User: A phenylalanine on one helix is the landmark of this site, on a glutathione S-transferase from scallops (Pectinidae).

The target is: MPKYKVTYFESAGRAELTRLALCVAKQPFEDVRLKPEEWALQKESTPQGMLPILEVDEHIICQSGAMVRYIAREYGLYGNGNTENTEVDVILETTEDFVKDLIKFFYEKDPDKKTEAIKNFFDTTLPKFVAIYYEILCNNNGGNGWMVGSTVTIADLYVFSIFDGIKSFYGDDAVKAYTGNEKLEAHCKRVTEIPEIKNWLQRRPKE

The starting nanobody is: DVQLQASGGGSVQAGGSLRLSCVASQNTISGYDVGWYRQVPGSQRERVALITENIKIYAGSVEGRFTISRDNAKNSIYLQMNNLKPEDSAVYYCRAIDEFSYWGQGTQVTVSS

In silico complex, binder last:
Amino acid sequence: MPKYKVTYFESAGRAELTRLALCVAKQPFEDVRLKPEEWALQKESTPQGMLPILEVDEHIICQSGAMVRYIAREYGLYGNGNTENTEVDVILETTEDFVKDLIKFFYEKDPDKKTEAIKNFFDTTLPKFVAIYYEILCNNNGGNGWMVGSTVTIADLYVFSIFDGIKSFYGDDAVKAYTGNEKLEAHCKRVTEIPEIKNWLQRRPKE
Amino acid sequence: DVQLQASGGGSVQAGGSLRLSCVASQNTISGYDVGWYRQVPGSQRERVALITENIKIYAGSVEGRFTISRDNAKNSIYLQMNNLKPEDSAVYYCRAIDEFSYWGQGTQVTVSS
Repeated sequence: MPKYKVTYFESAGRAELTRLALCVAKQPFEDVRLKPEEWALQKESTPQGMLPILEVDEHIICQSGAMVRYIAREYGLYGNGNTENTEVDVILETTEDFVKDLIKFFYEKDPDKKTEAIKNFFDTTLPKFVAIYYEILCNNNGGNGWMVGSTVTIADLYVFSIFDGIKSFYGDDAVKAYTGNEKLEAHCKRVTEIPEIKNWLQRRPKE
Repeated sequence: DVQLQASGGGSVQAGGSLRLSCVASQNTISGYDVGWYRQVPGSQRERVALITENIKIYAGSVEGRFTISRDNAKNSIYLQMNNLKPEDSAVYYCRAIDEFSYWGQGTQVTVSS
């Protein structure tokens, strides 16, 4: 059995999707979270000078999207066949666009621009992506199952993890457009009712 | 990198008040999300309050009693703690947040009955 180690900063962040995928795959992993001084010492030994990384025995995989796809291919979390694999990738790439807008305001250092960007994100961007995920979900098995196909994939985990991350950091009210959507809330519950996910959410470091 | 130094802890009787201060150095905290956390032995750190530039978020257990504020010109973050209860006793930490968490050293708050 491979030994898995996920290395990231102290947060859920870009590593959380890989952590969730390993949990659903029932694979133990070492969850390494670096402080700034520890990262300063280790940065040069990483393939691209960046986190997260995934170690699989002696091999190092960088890039969060590649890491989670490696796990998804190994353990059947990527859908069946080229069409479903592509539908999973559409959702992953859509969610990367959503994350890019989050990152822009999160790292904005001008207070006035940050205030405006926060407001625009929660008033406009977040509801826009909720509508996109709602339509995708409803177009698959009437919205009563998973985002793609008939079994859970990393698409489900990514959508869940992004809204969970925003909720954990900015509070329940920040994601009310998501949690107030009956179909998406039911989907969220389906993800959190996976036993390995439920266990992880209880034991993971809190934000 | 941001370096944080917290102060203002101490001992107080229930119903009393304390004001915690956290002064940043090495870089401005302007634009960072900043917060106060507390920890009792054997537990994970608990977020007590968070402030963006314009949004304040509080834990339910302290809402109405605690007020977080920031003064970017003084590179400082504050936590005004009123009507303190014994269950508020903990080590309090300030945190500035971007891809890293920059933690201050803790300051002990002890509330006696």

How do they meet?

Model: All structures and outcomes here are predictions from a model, and real binding may differ. Numbering runs sequentially along each chain, not by an antibody scheme.

That landmark is the target's Phe169. Together with neighboring Tyr170, it lies against the binder's CDR2. The binder's Asp33 pairs with target Lys114, while CDR3 reaches the target's Phe9, Pro36 and Trp39.

User: What does the binder swap Asn54Thr do in CDR2?

Model: The design is predicted to bind about as well as the start, which remains the running best. Both small polar side chains rest against target Thr115, so little changes.

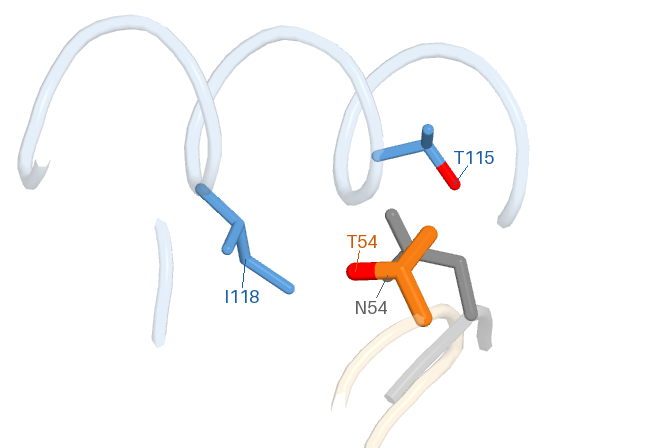
Asn54Thr near Thr115 and Ile118, with the old side chain gray, the new one orange and target residues blue. Throughout, dashed lines are the polar contacts of just the one model drawn; some don't hold up in repeat predictions, and the text doesn't count them.

User: And Glu99Leu, in CDR3?

Model: Predicted binding is essentially unchanged, and the swap is not kept. Glutamate touches the target's Phe9 and Tyr107, leucine only Phe9. The charge seems dispensable, but a greasier side chain brings no benefit.

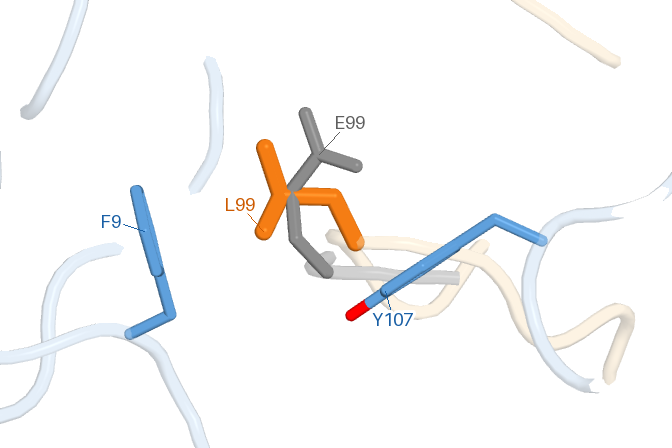
Glu99Leu beside target Phe9 and Tyr107.

User: What about Ser30Asp with Gly31Asp, in CDR1?

Model: This design is predicted to bind far worse, with no reliable placement on the target. Previously, Ser30 grazes target Lys109 and Pro111, and the Gly31 backbone hydrogen-bonds to Lys114. Two new acids may disturb that close approach despite the lysines nearby.

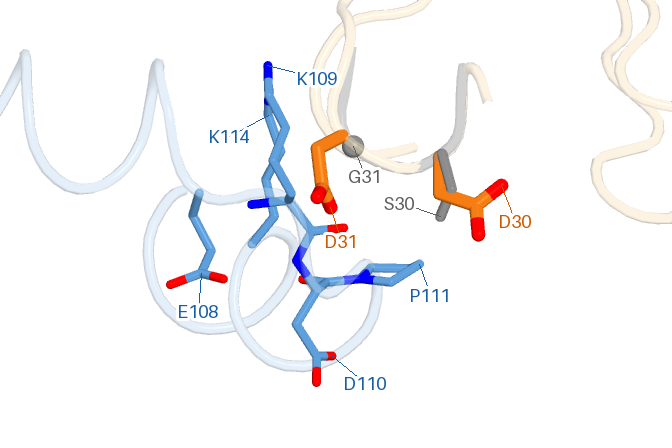
Ser30Asp and Gly31Asp, laid onto the earlier pose, near target Glu108, Lys109 and Lys114.

User: How does Thr52Ala fare, in CDR2?

Model: It is predicted to bind better and becomes the running best. Threonine leans on target Tyr170, whereas alanine only brushes Tyr170 and Ile118. Elsewhere, binder Asp33 gains contact with Phe106 and Tyr37 with Glu207, so the smaller side chain may let the surfaces settle differently.

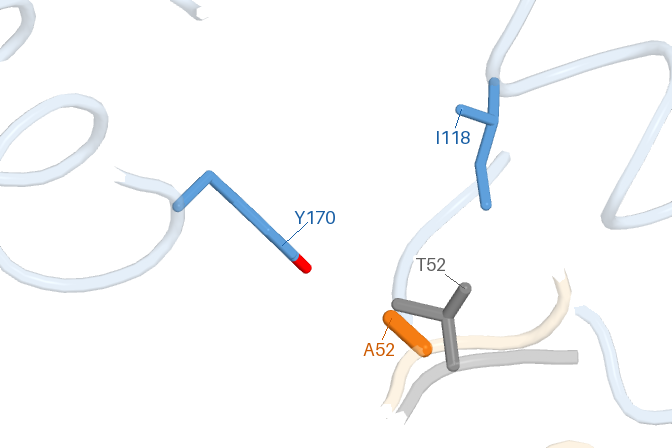
Thr52Ala beside target Ile118 and Tyr170.

User: What happens with Asp33Asn in CDR1 and Phe100Leu in CDR3?

Model: The pair is predicted to bind better, and both swaps join Ala52 in the running best. Asn33 trades the salt bridge to target Lys114 for a hydrogen bond and keeps Phe169, but loses Phe106 and Tyr170. Leu100 still covers the hydrophobic patch of Phe9, Pro36 and Trp39, giving up only Lys35. Binder Arg95 and Gln44 gain hydrogen bonds to the target's backbone at Glu10 and Arg204, respectively. Neither swap can take sole credit.

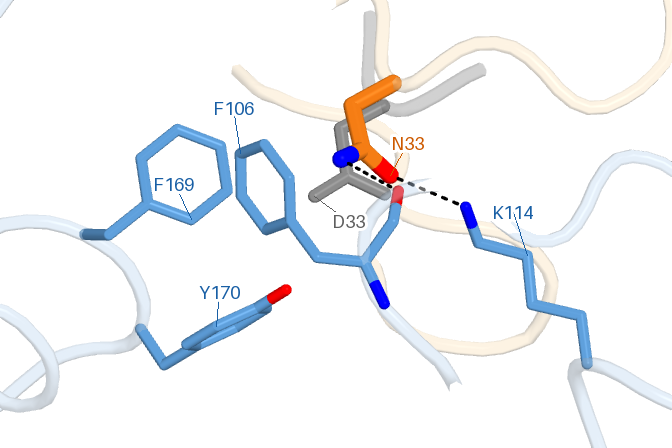
Asp33Asn among target Phe106, Lys114, Phe169 and Tyr170.

User: And Glu99Trp?

Model: Far worse binding is predicted, and the model finds no convincing pose. Glutamate lies against target Phe9 and Tyr107. Since leucine is tolerated here, the likely problem is tryptophan's bulk.

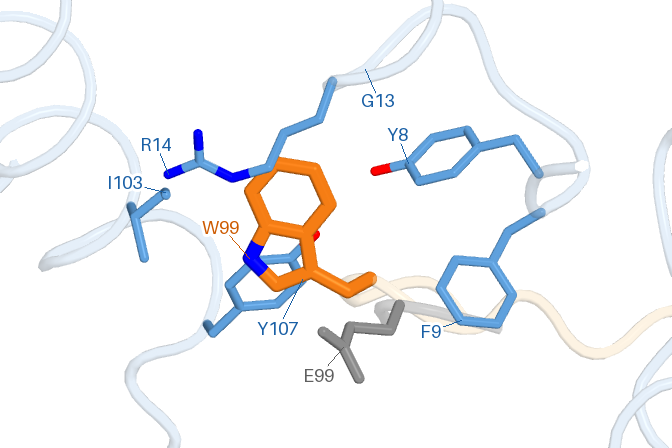
Glu99Trp, laid onto the earlier pose, near target Phe9, Arg14 and Tyr107.

User: What of Tyr32Leu in CDR1 with Ser101Ala in CDR3?

Model: Together they are predicted to bind far worse. Leu32 keeps tyrosine's contact with target Lys109, but Ala101 only skims Glu10, where serine sits closely. Binder Asp98 also loses Tyr107, and Glu99 loses Phe9. CDR3 may be shifting, though either swap could be responsible.

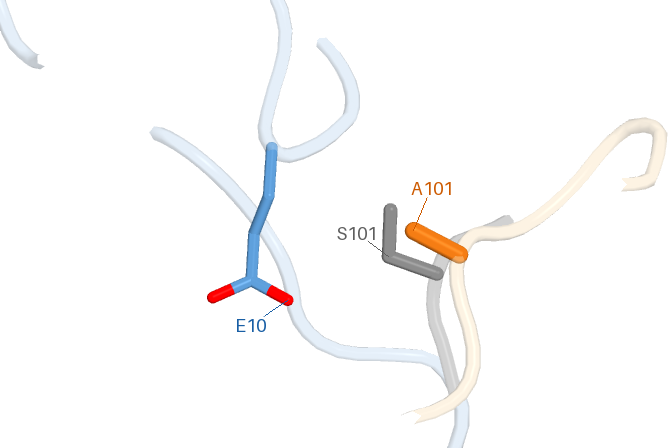
Ser101Ala beside target Glu10.

User: How about Leu100Trp?

Model: The design is predicted to bind far worse. Tryptophan reaches the same target patch plus Lys35, but binder Arg95 and Ser101 lose Glu10, and Glu99 loses Phe9. The large ring probably pushes its neighbors away from the target.

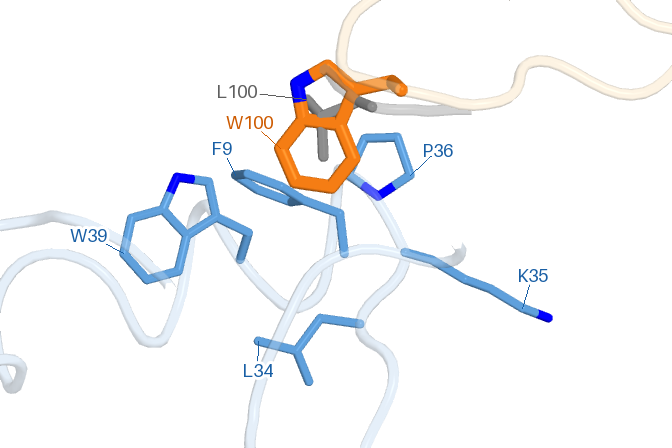
Leu100Trp against target Phe9, Lys35, Pro36 and Trp39.

User: What does Asn33Phe do?

Model: It is predicted to bind worse. Phenylalanine touches target Phe106, Lys114, Phe169 and Tyr170, but cannot make asparagine's hydrogen bond to Lys114. That lysine appears to need a polar partner, even in such aromatic surroundings.

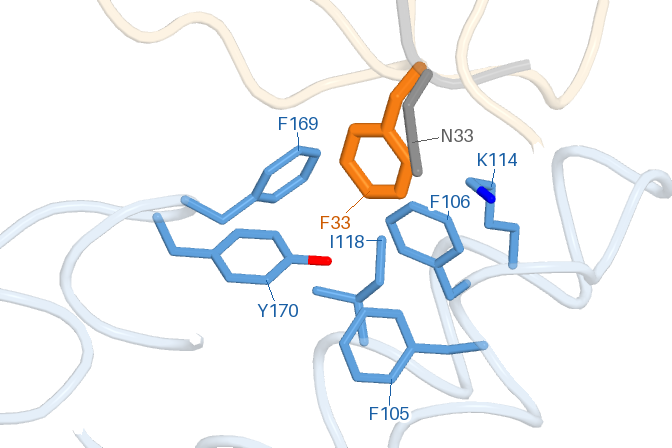
Asn33Phe among target Phe106, Lys114, Phe169 and Tyr170.

User: And Leu50His in CDR2 with Asp98Asn in CDR3?

Model: Worse binding is expected here too. His50 keeps leucine's contact with target Phe169 and adds a hydrogen bond to its backbone. Asn98, however, loses aspartate's Tyr107 contact and its salt bridge to Lys109. Binder Gly31 and Asn33 also let go of Lys114, which pairs with Glu53 instead. The losses seem to outweigh the gains.

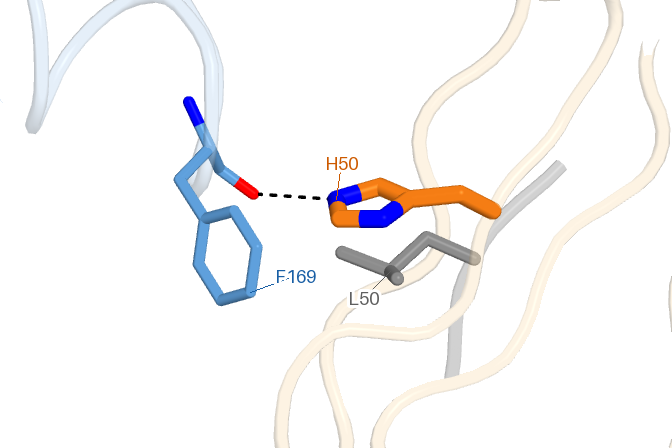
Leu50His beside target Phe169.

User: What about Asn33Asp, Ala52Val and Leu100Ile together?

Model: This design is predicted to bind far worse and has no dependable pose. Beforehand, Asn33 bonds to target Lys114, Ala52 sits lightly by Tyr170, and Leu100 covers the Trp39 patch. Asp33 is accommodated in earlier designs, so suspicion falls on valine or isoleucine, whose branching near the backbone may fit poorly.

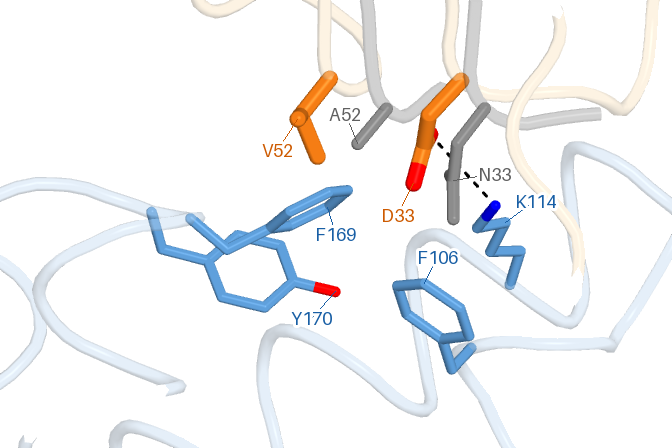
Asn33Asp and Ala52Val, near target Phe106, Lys114, Phe169 and Tyr170.

User: And Asn33Asp, Ala52Thr and Glu53Gly?

Model: The combination is predicted to bind better and becomes the running best. Asp33 restores the salt bridge to target Lys114, and Thr52, like alanine, makes only light contact. Gly53 sheds the side chain that lay against Pro111 and Lys114, and binder Asn54 now touches Pro111 and hydrogen-bonds to Asp112. Glycine may let CDR2 nestle closer, though it is not tested alone. Binder Gly31 and Tyr32 loosen their hold on the target's lysines.

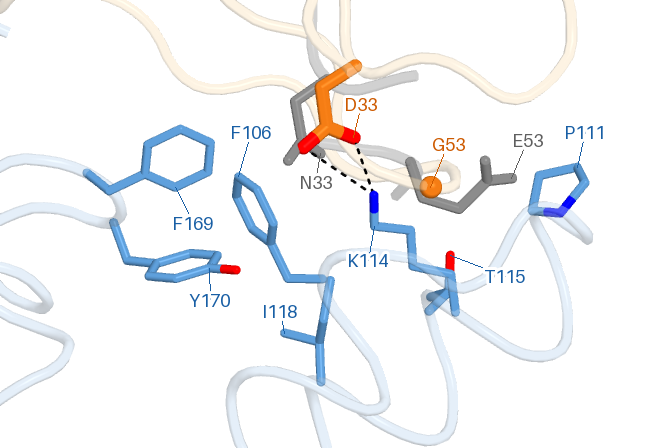
Asn33Asp and Glu53Gly near target Pro111, Lys114, Thr115 and Phe169.

User: What happens with Gly31Trp, Gly53Arg and Leu100Gly?

Model: The prediction is far worse binding, without a credible pose. Large side chains replace glycines that skim target Lys109 and Pro111, while the leucine covering Phe9, Pro36 and Trp39 disappears. Crowding, lost hydrophobic contact or both could explain it.

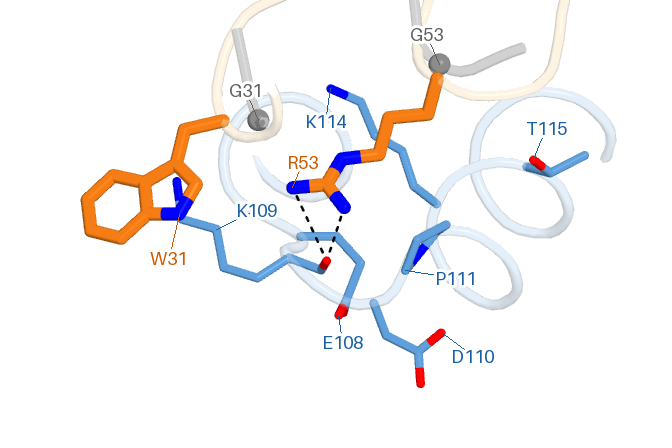
Gly31Trp and Gly53Arg, laid onto the earlier pose, near target Lys109, Pro111 and Lys114.

User: How do Gly31Asp and Asn54Lys fare?

Model: They are predicted to bind about as well as the running best, which stands. Asp31 rests against target Lys109, so an acid can fit here in this setting. Lys54 replaces asparagine's side-chain hydrogen bonds to Asp112 and Thr115 with a salt bridge to Asp112, while binder Asp98 loses its bridge to Lys109. The exchanges may cancel out.

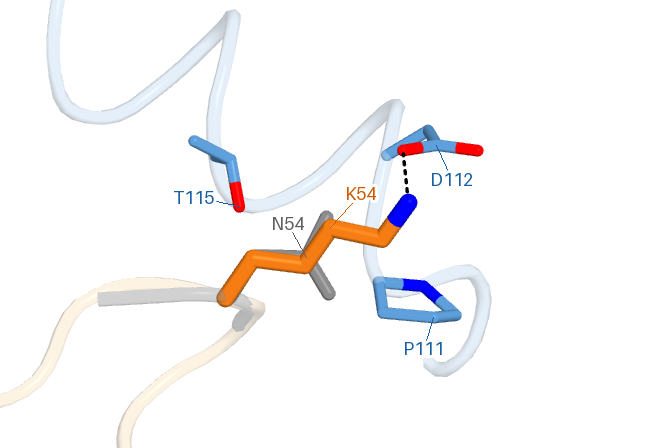
Asn54Lys beside target Pro111, Asp112 and Thr115.

User: And Asp33Tyr with Ser101Leu?

Model: This design is predicted to bind far worse. Tyr33 touches the target's aromatic cluster and hydrogen-bonds to Tyr170, but gives up the Lys114 salt bridge. Leu101 presses on Pro36, which serine only grazes, and binder Asn54 loses Pro111 and Asp112. The result echoes Phe33, though Leu101 may share the blame.

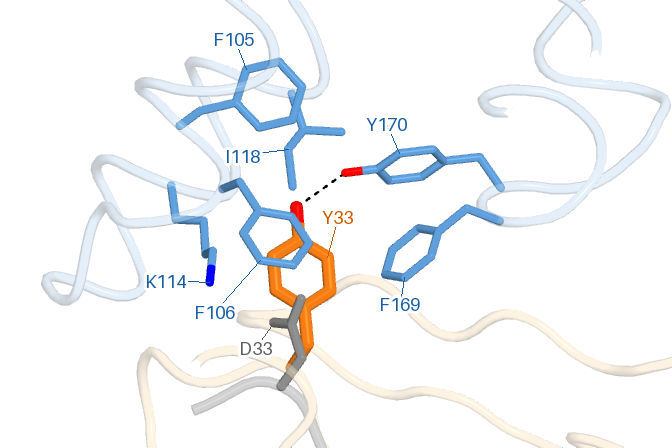
Asp33Tyr among target Phe106, Lys114, Phe169 and Tyr170.

User: Which design comes out best overall?

Model: The one made by Asn33Asp, Ala52Thr and Glu53Gly: DVQLQASGGGSVQAGGSLRLSCVASQNTISGYDVGWYRQVPGSQRERVALITGNIKIYAGSVEGRFTISRDNAKNSIYLQMNNLKPEDSAVYYCRAIDELSYWGQGTQVTVSS

It is predicted to bind far better than the start, with a confidently modelled interface. Because positions 33 and 52 revert, its only net swaps are Glu53Gly and Phe100Leu.

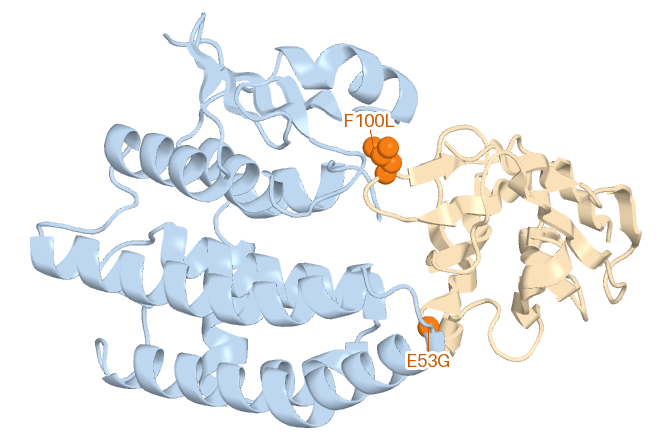
The final complex, target pale blue and binder pale orange, with side chains that differ from the start as orange spheres.

User: So what does this target want from a binder?

Model: The predictions favor a small polar residue, aspartate or asparagine, at binder position 33 facing target Lys114. They favor leucine at 100 on the Phe9, Pro36 and Trp39 patch, with binder Leu50 and Ile57 covering Phe169 and Tyr170.

In CDR2, the best designs have alanine or threonine at 52, and the winner pairs Gly53 with a polar residue at 54 reaching target Asp112 and Thr115. Binder Asp98 meets Lys109, while Gln44, Arg47 and Arg95 bond to the target's backbone.

The predictions argue against tryptophan at 99 or 100 and aromatic rings at 33. Designs replacing Ser101 also do poorly, though never with that swap alone. Here, a larger side chain can touch more of the target yet leave the design predicted to bind worse.